# Fitting a helical minibinder to the loops of an EH domain

A site made mostly of loops poses a mixed chemical problem: a binder has to cover exposed nonpolar side chains while accommodating the charges and backbone groups beside them. Here that site belonged to the EH domain of the uncharacterized calcium-binding protein C800.10c from Schizosaccharomyces pombe.

Target sequence: EQTAFDQLFKIADKQDIGVITGEEAVPFLEKSGLAPQVLGQIWQIADAENRGFLTFSGFVIAMRLVALAQEKLPFDYKKSGKIPYFADIHISGVDSSK

Starting minibinder, 88 residues: SYLMYVKTKARHLMDYFEYLLDAIEREKARKGLKSQTYKELKAQYEALRAEVEAKIGSRDVKTIEDLVSKGEALKEKVFKLLMEVKKQ

Modelled complex:
């Protein structure tokens, strides 16, 4: 799980500065297939301090919420053990389909 | 409203500067580097942050847009320094 989130973060943090701005995050999150309203809710929870960017810890929160939404589970559900799916993104050591 | 949108952008820029400048300081400390450019940019940020704090309550959209414009210009300089320090 941590290795998968590290790989996803590195893909999203294209400038390699250690944070992901909302401008960078939107096209990445859209690859989840989730509706914009759902993505907006996820962002507001993940960026709770409304700083306009996510550190890795905030990104992990966002990834867990994406996985829950993809499983059609509520956000207050216990954490999903699944790695969220993103179109056209492949990460090592994680079986993406079955 | 548009006024609240530009105020939010100004606040996001200040938080982003805090992160970027802290990241630069950590990299230079870890590598034993000194930078006059860093000192100058930090001073410019502190002056801009003070200006934002003084003016963020304004109801004049152009006042807030000017803060955002100054912030965007400074952000490019700070980001460039971060990239340079990370390469060293």
């Amino acid at each position: 799980e941590q290795t998968a989130f590290d790989q996803l973060f590195k893909i999203a943090d294209k400038q390699d500065i250690g944070v992901i701005t909302g401008e960078e995050a939107v096209p990445f999150l859209e690859k989840s297939g989730l509706a914009p309203q759902v993505l907006g809710q996820i962002w507001q929870i993940a960026d709770a301090e409304n700083r306009g960017f996510l550190t890795f810890s905030g990104f992990v929160i966002a990834m867990r919420l994406v996985a829950l939404a993809q499983e059609k589970l509520p956000f207050d559900y216990k954490k999903s053990g699944k790695i969220p799916y993103f179109a056209d993104i492949h990460i090592s050591g994680v079986d993406s389909s079955k | 409203s548009y006024l609240m949108y530009v105020k939010t952008k100004a606040r996001h820029l200040m938080d982003y500067f805090e992160y970027l400048l802290d990241a630069i300081e950590r990299e230079k400390a870890r590598k034993g580097l000194k930078s006059q450019t860093y000192k100058e940019l930090k001073a410019q940020y502190e002056a801009l942050r003070a200006e934002v704090e003084a003016k963020i309550g304004s109801r004049d959209v152009k006042t807030i847009e000017d803060l955002v414009s100054k912030g965007e210009a400074l952000k490019e300089k700070v980001f460039k320094l971060l990239m340079e320090v990370k390469k060293q």

All structures and outcomes came from prediction, and none was confirmed by experiment. Each round was built on the running best and compared with it. Residues belong to the binder unless marked as the target's.

## Helix 1 across the target loops

Round 1 tried D15->N, at an aspartate that rested against target R51. Computed binding went up, and the swap was kept. The asparagine held that contact and added a hydrogen bond to the backbone of target R51, probably because its amide can donate a hydrogen bond where a carboxylate cannot.

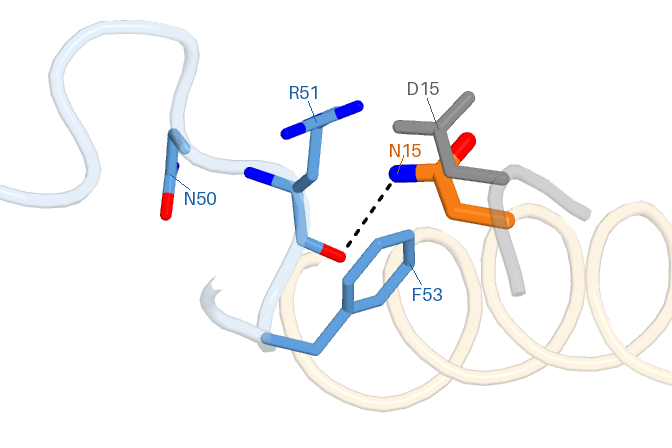
D15->N beside target N50, R51 and F53, with the old side chain gray, the new one orange and target residues blue. The close-ups each come from a single predicted structure, whose polar contacts are dashed; the discussion ignores those that don't recur across predictions.

In round 2, Y16->F removed the hydroxyl from a ring touching target I17 and T21. Computed binding was essentially unchanged, so tyrosine stayed. Phenylalanine met the same residues, suggesting that the hydroxyl contributed little.

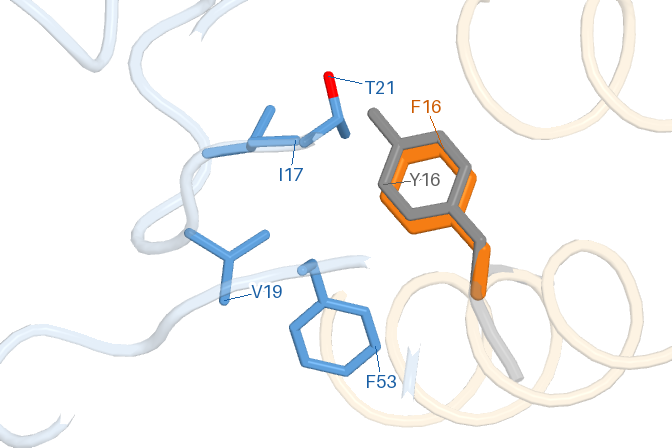
Y16->F among target I17, V19, T21 and F53.

## Helix 3 along target Q15, D16 and I17

Round 3 made F79->S, replacing a ring that lay against target Q15 and I17. The variant was inferior by the score and was dropped. Serine hardly reached either residue and was probably too short. Helix 1 contacts also shifted, with Y19 losing its hydrogen bond to the backbone of target I17.

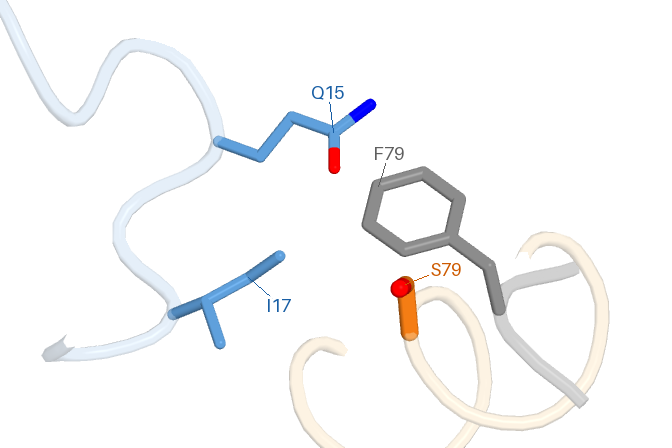
F79->S near target Q15 and I17.

Round 4 replaced the same ring through F79->Q. Computed binding rose sharply, giving a new running best. Glutamine kept contact with target I17, which L20 now also reached, while Y16 traded target I17 for V19 and Y19 gained target T55. Those tyrosine shifts had also accompanied serine, so they could not alone explain the gain. A long, flexible side chain may have suited this arrangement.

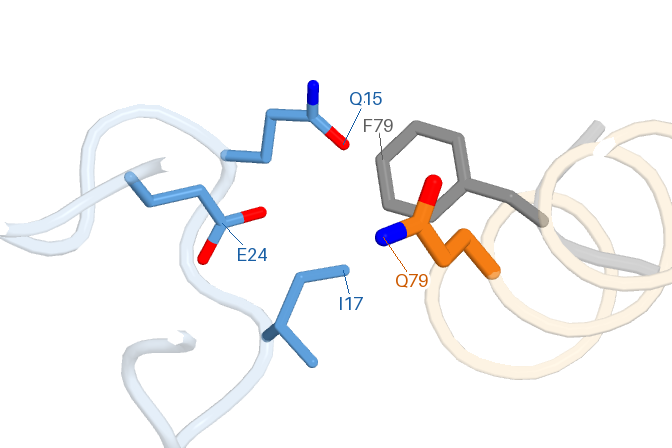
F79->Q near target Q15, I17 and E24.

Round 5 introduced M83->R where methionine leaned on target D16 and I17. This proved superior by the score and was carried forward. Arginine stayed against target D16 and formed hydrogen bonds to both the side chain and backbone of target Q15. Its reach and donor groups likely suited this polar stretch of loop.

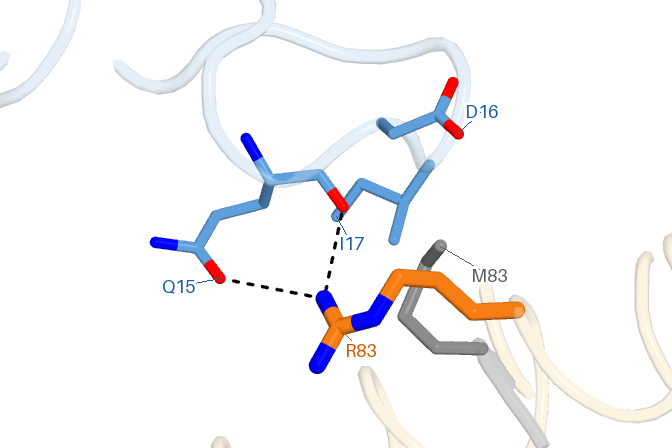
M83->R beside target Q15, D16 and I17.

In round 6, L82->V shortened a side chain in contact with target I17. Computed binding edged up, and valine was kept. It still touched target I17, while L20 no longer did; the contacts offered no clear reason for the small gain.

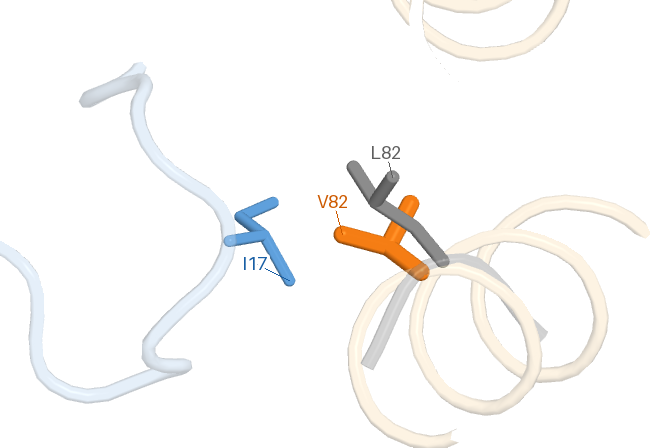
L82->V next to target I17.

Round 7 tested V78->I at a position with no lasting target contact. Computed binding went down, so valine remained. Isoleucine made no steady contact either, but R83 lost its bond to the side chain of target Q15 and contacts around target I17 were reshuffled. The added bulk may have acted indirectly by nudging the helices.

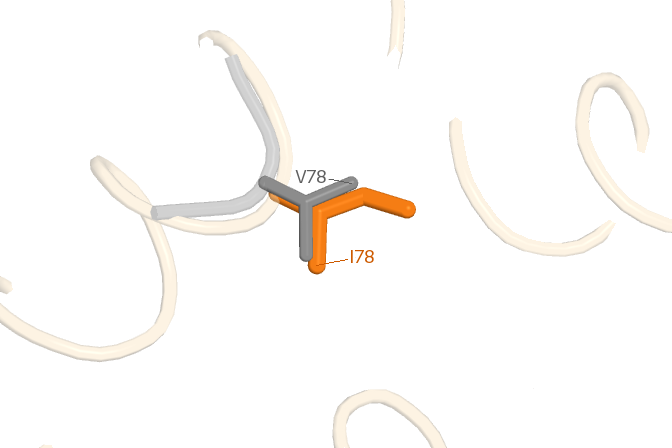
V78->I, with no target residue close enough to draw.

Round 8 combined K75->N and Q79->T; the lysine had only grazed target E23, and the glutamine sat against target I17. The pair was far inferior by the score and was discarded. N75 brushed target Q15 and T79 still met target I17, but hydrogen bonds were lost from H12 to the backbone of target N50 and from R83 to the side chain of target Q15. Losses on both helices suggested a shifted fit, which could not be assigned to either swap alone.

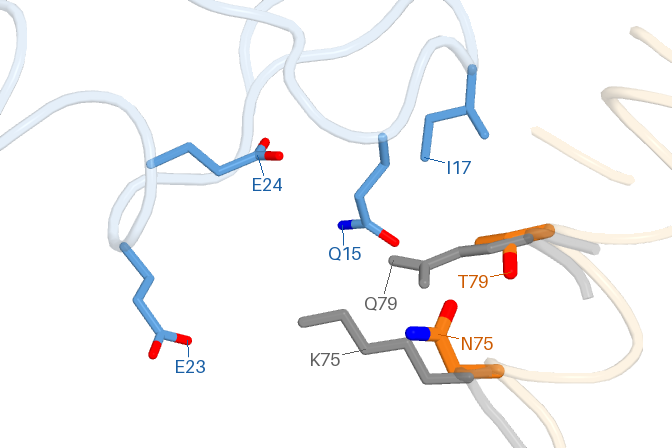
K75->N and Q79->T near target Q15, I17, E23 and E24.

## The contact face of helix 1

Round 9 made L20->W at a leucine on the fringe of target I17 and V19. Computed binding fell steeply, and leucine stayed. The binder could no longer be placed reliably, perhaps because the large indole did not fit at the edge of the interface.

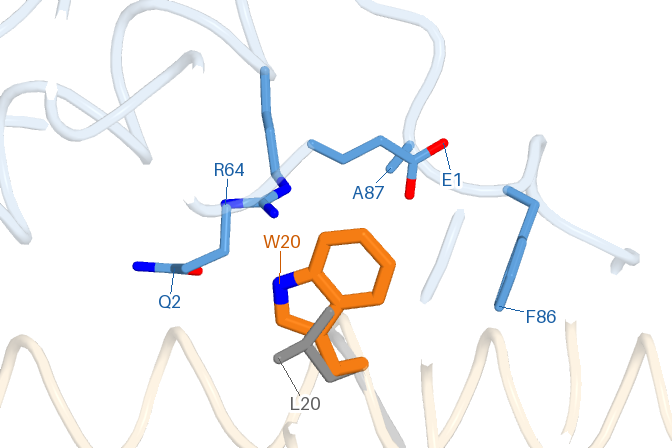
L20->W with target E1, Q2, R64, F86 and A87, the old binder laid onto the new pose.

In round 10, Y16->N replaced a ring spanning target I17, V19, T21 and F53. The result was much inferior by the score and was set aside. Its docking was too uncertain for contacts to be read, but a short amide would plausibly cover this largely nonpolar patch poorly.

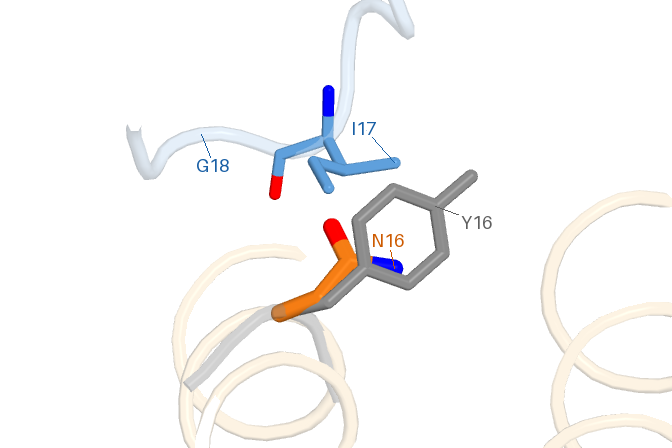
Y16->N with target I17 and G18, the old binder overlaid on the new pose.

Round 11 tried N15->I at the asparagine bonded to the backbone of target R51. Computed binding dropped a long way, leaving the running best unchanged. No dependable binding arrangement emerged. Like aspartate, isoleucine lacks a side-chain donor, and its branched hydrocarbon may also have crowded the target backbone.

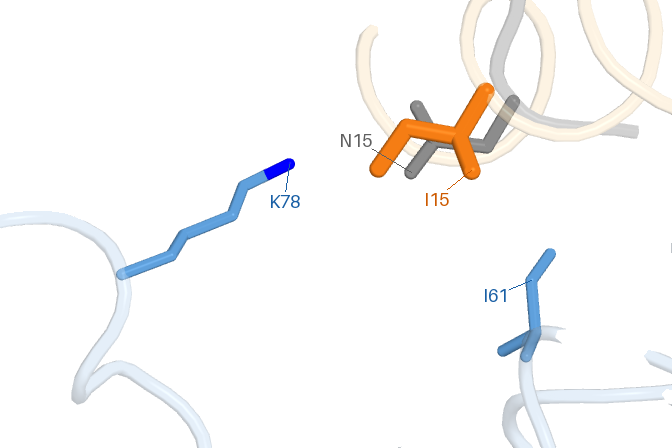
N15->I with target I61 and K78, the old binder superimposed on the new pose.

## The tip of helix 3

Round 12 placed K87->Y where lysine had no consistent partner on the target. Slightly superior by the score, it became the running best. Tyrosine lay against target D16 and hydrogen-bonded to it, while K86 lost its bond to that residue's backbone. The trade may explain why the gain was small.

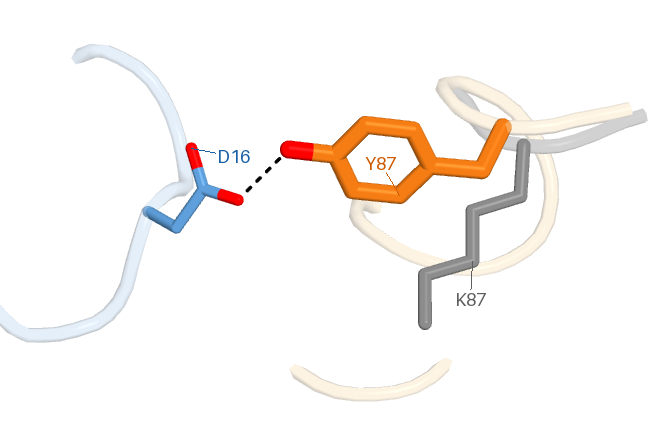
K87->Y beside target D16.

## Around target F53 and I17

Round 13 paired Y16->L with Q79->Y. The old tyrosine covered target I17, V19, T21 and F53, and the glutamine touched target Q15 and I17. Computed binding went up slightly, and both swaps were kept. L16 retained target T21 and F53, and Y79 kept the glutamine's partners. K75 gained a salt bridge to target E23, while R83 lost contact with target D16. Neither swap could be credited alone, but position 16 apparently did not need a ring in this setting.

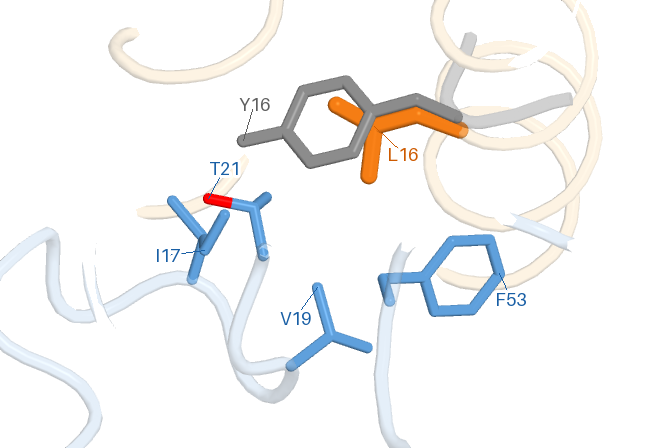
Y16->L among target I17, V19, T21 and F53.

Round 14 made Y19->D at a ring lying across target V19, F53 and T55. Computed binding went down heavily, and the swap was rejected. Aspartate reached only target F53, and E72 came close to the like-charged target E23. Lost nonpolar cover and charge repulsion probably both contributed.

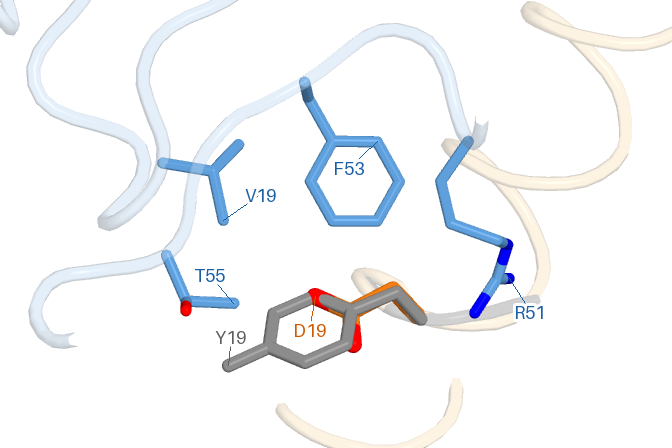
Y19->D near target V19, R51, F53 and T55.

## The whole interface

The overall best came from round 13 and was far superior to the start by the score. It carried D15->N, Y16->L, F79->Y, L82->V, M83->R and K87->Y, and its interface was confidently predicted.

Final sequence: SYLMYVKTKARHLMNLFEYLLDAIEREKARKGLKSQTYKELKAQYEALRAEVEAKIGSRDVKTIEDLVSKGEALKEKVYKLVREVKYQ

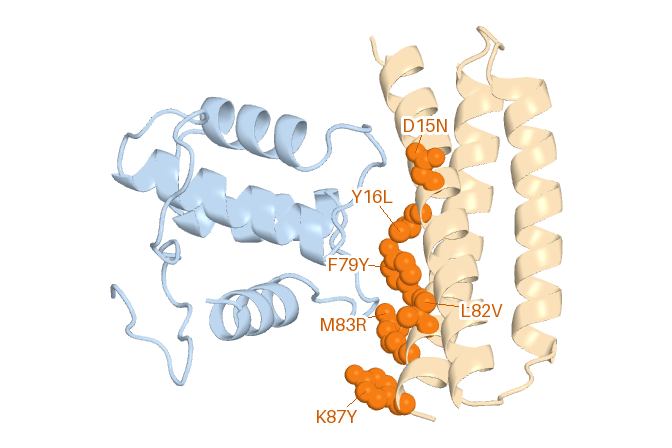
The final complex, with the target pale blue, the binder pale orange and side chains that differ from the start as orange spheres.

On helix 1, the predictions favored an amide donor at position 15 for the backbone of target R51, a sizeable nonpolar surface at 16 over target T21 and F53, and tyrosine at 19 across target V19, F53 and T55. H12 hydrogen-bonded to target N50 but was never varied.

On helix 3, they favored glutamine at 79, or tyrosine when paired with L16, and marginally valine at 82, all against target I17. Long polar side chains completed the modelled site: R83 at target Q15, K86 and Y87 at target D16, and K75 at target E23.

The predictions disfavored short polar residues at 16, 19 and 79, isoleucine at 15, added bulk at 20 or 78, and the combination of N75 with T79.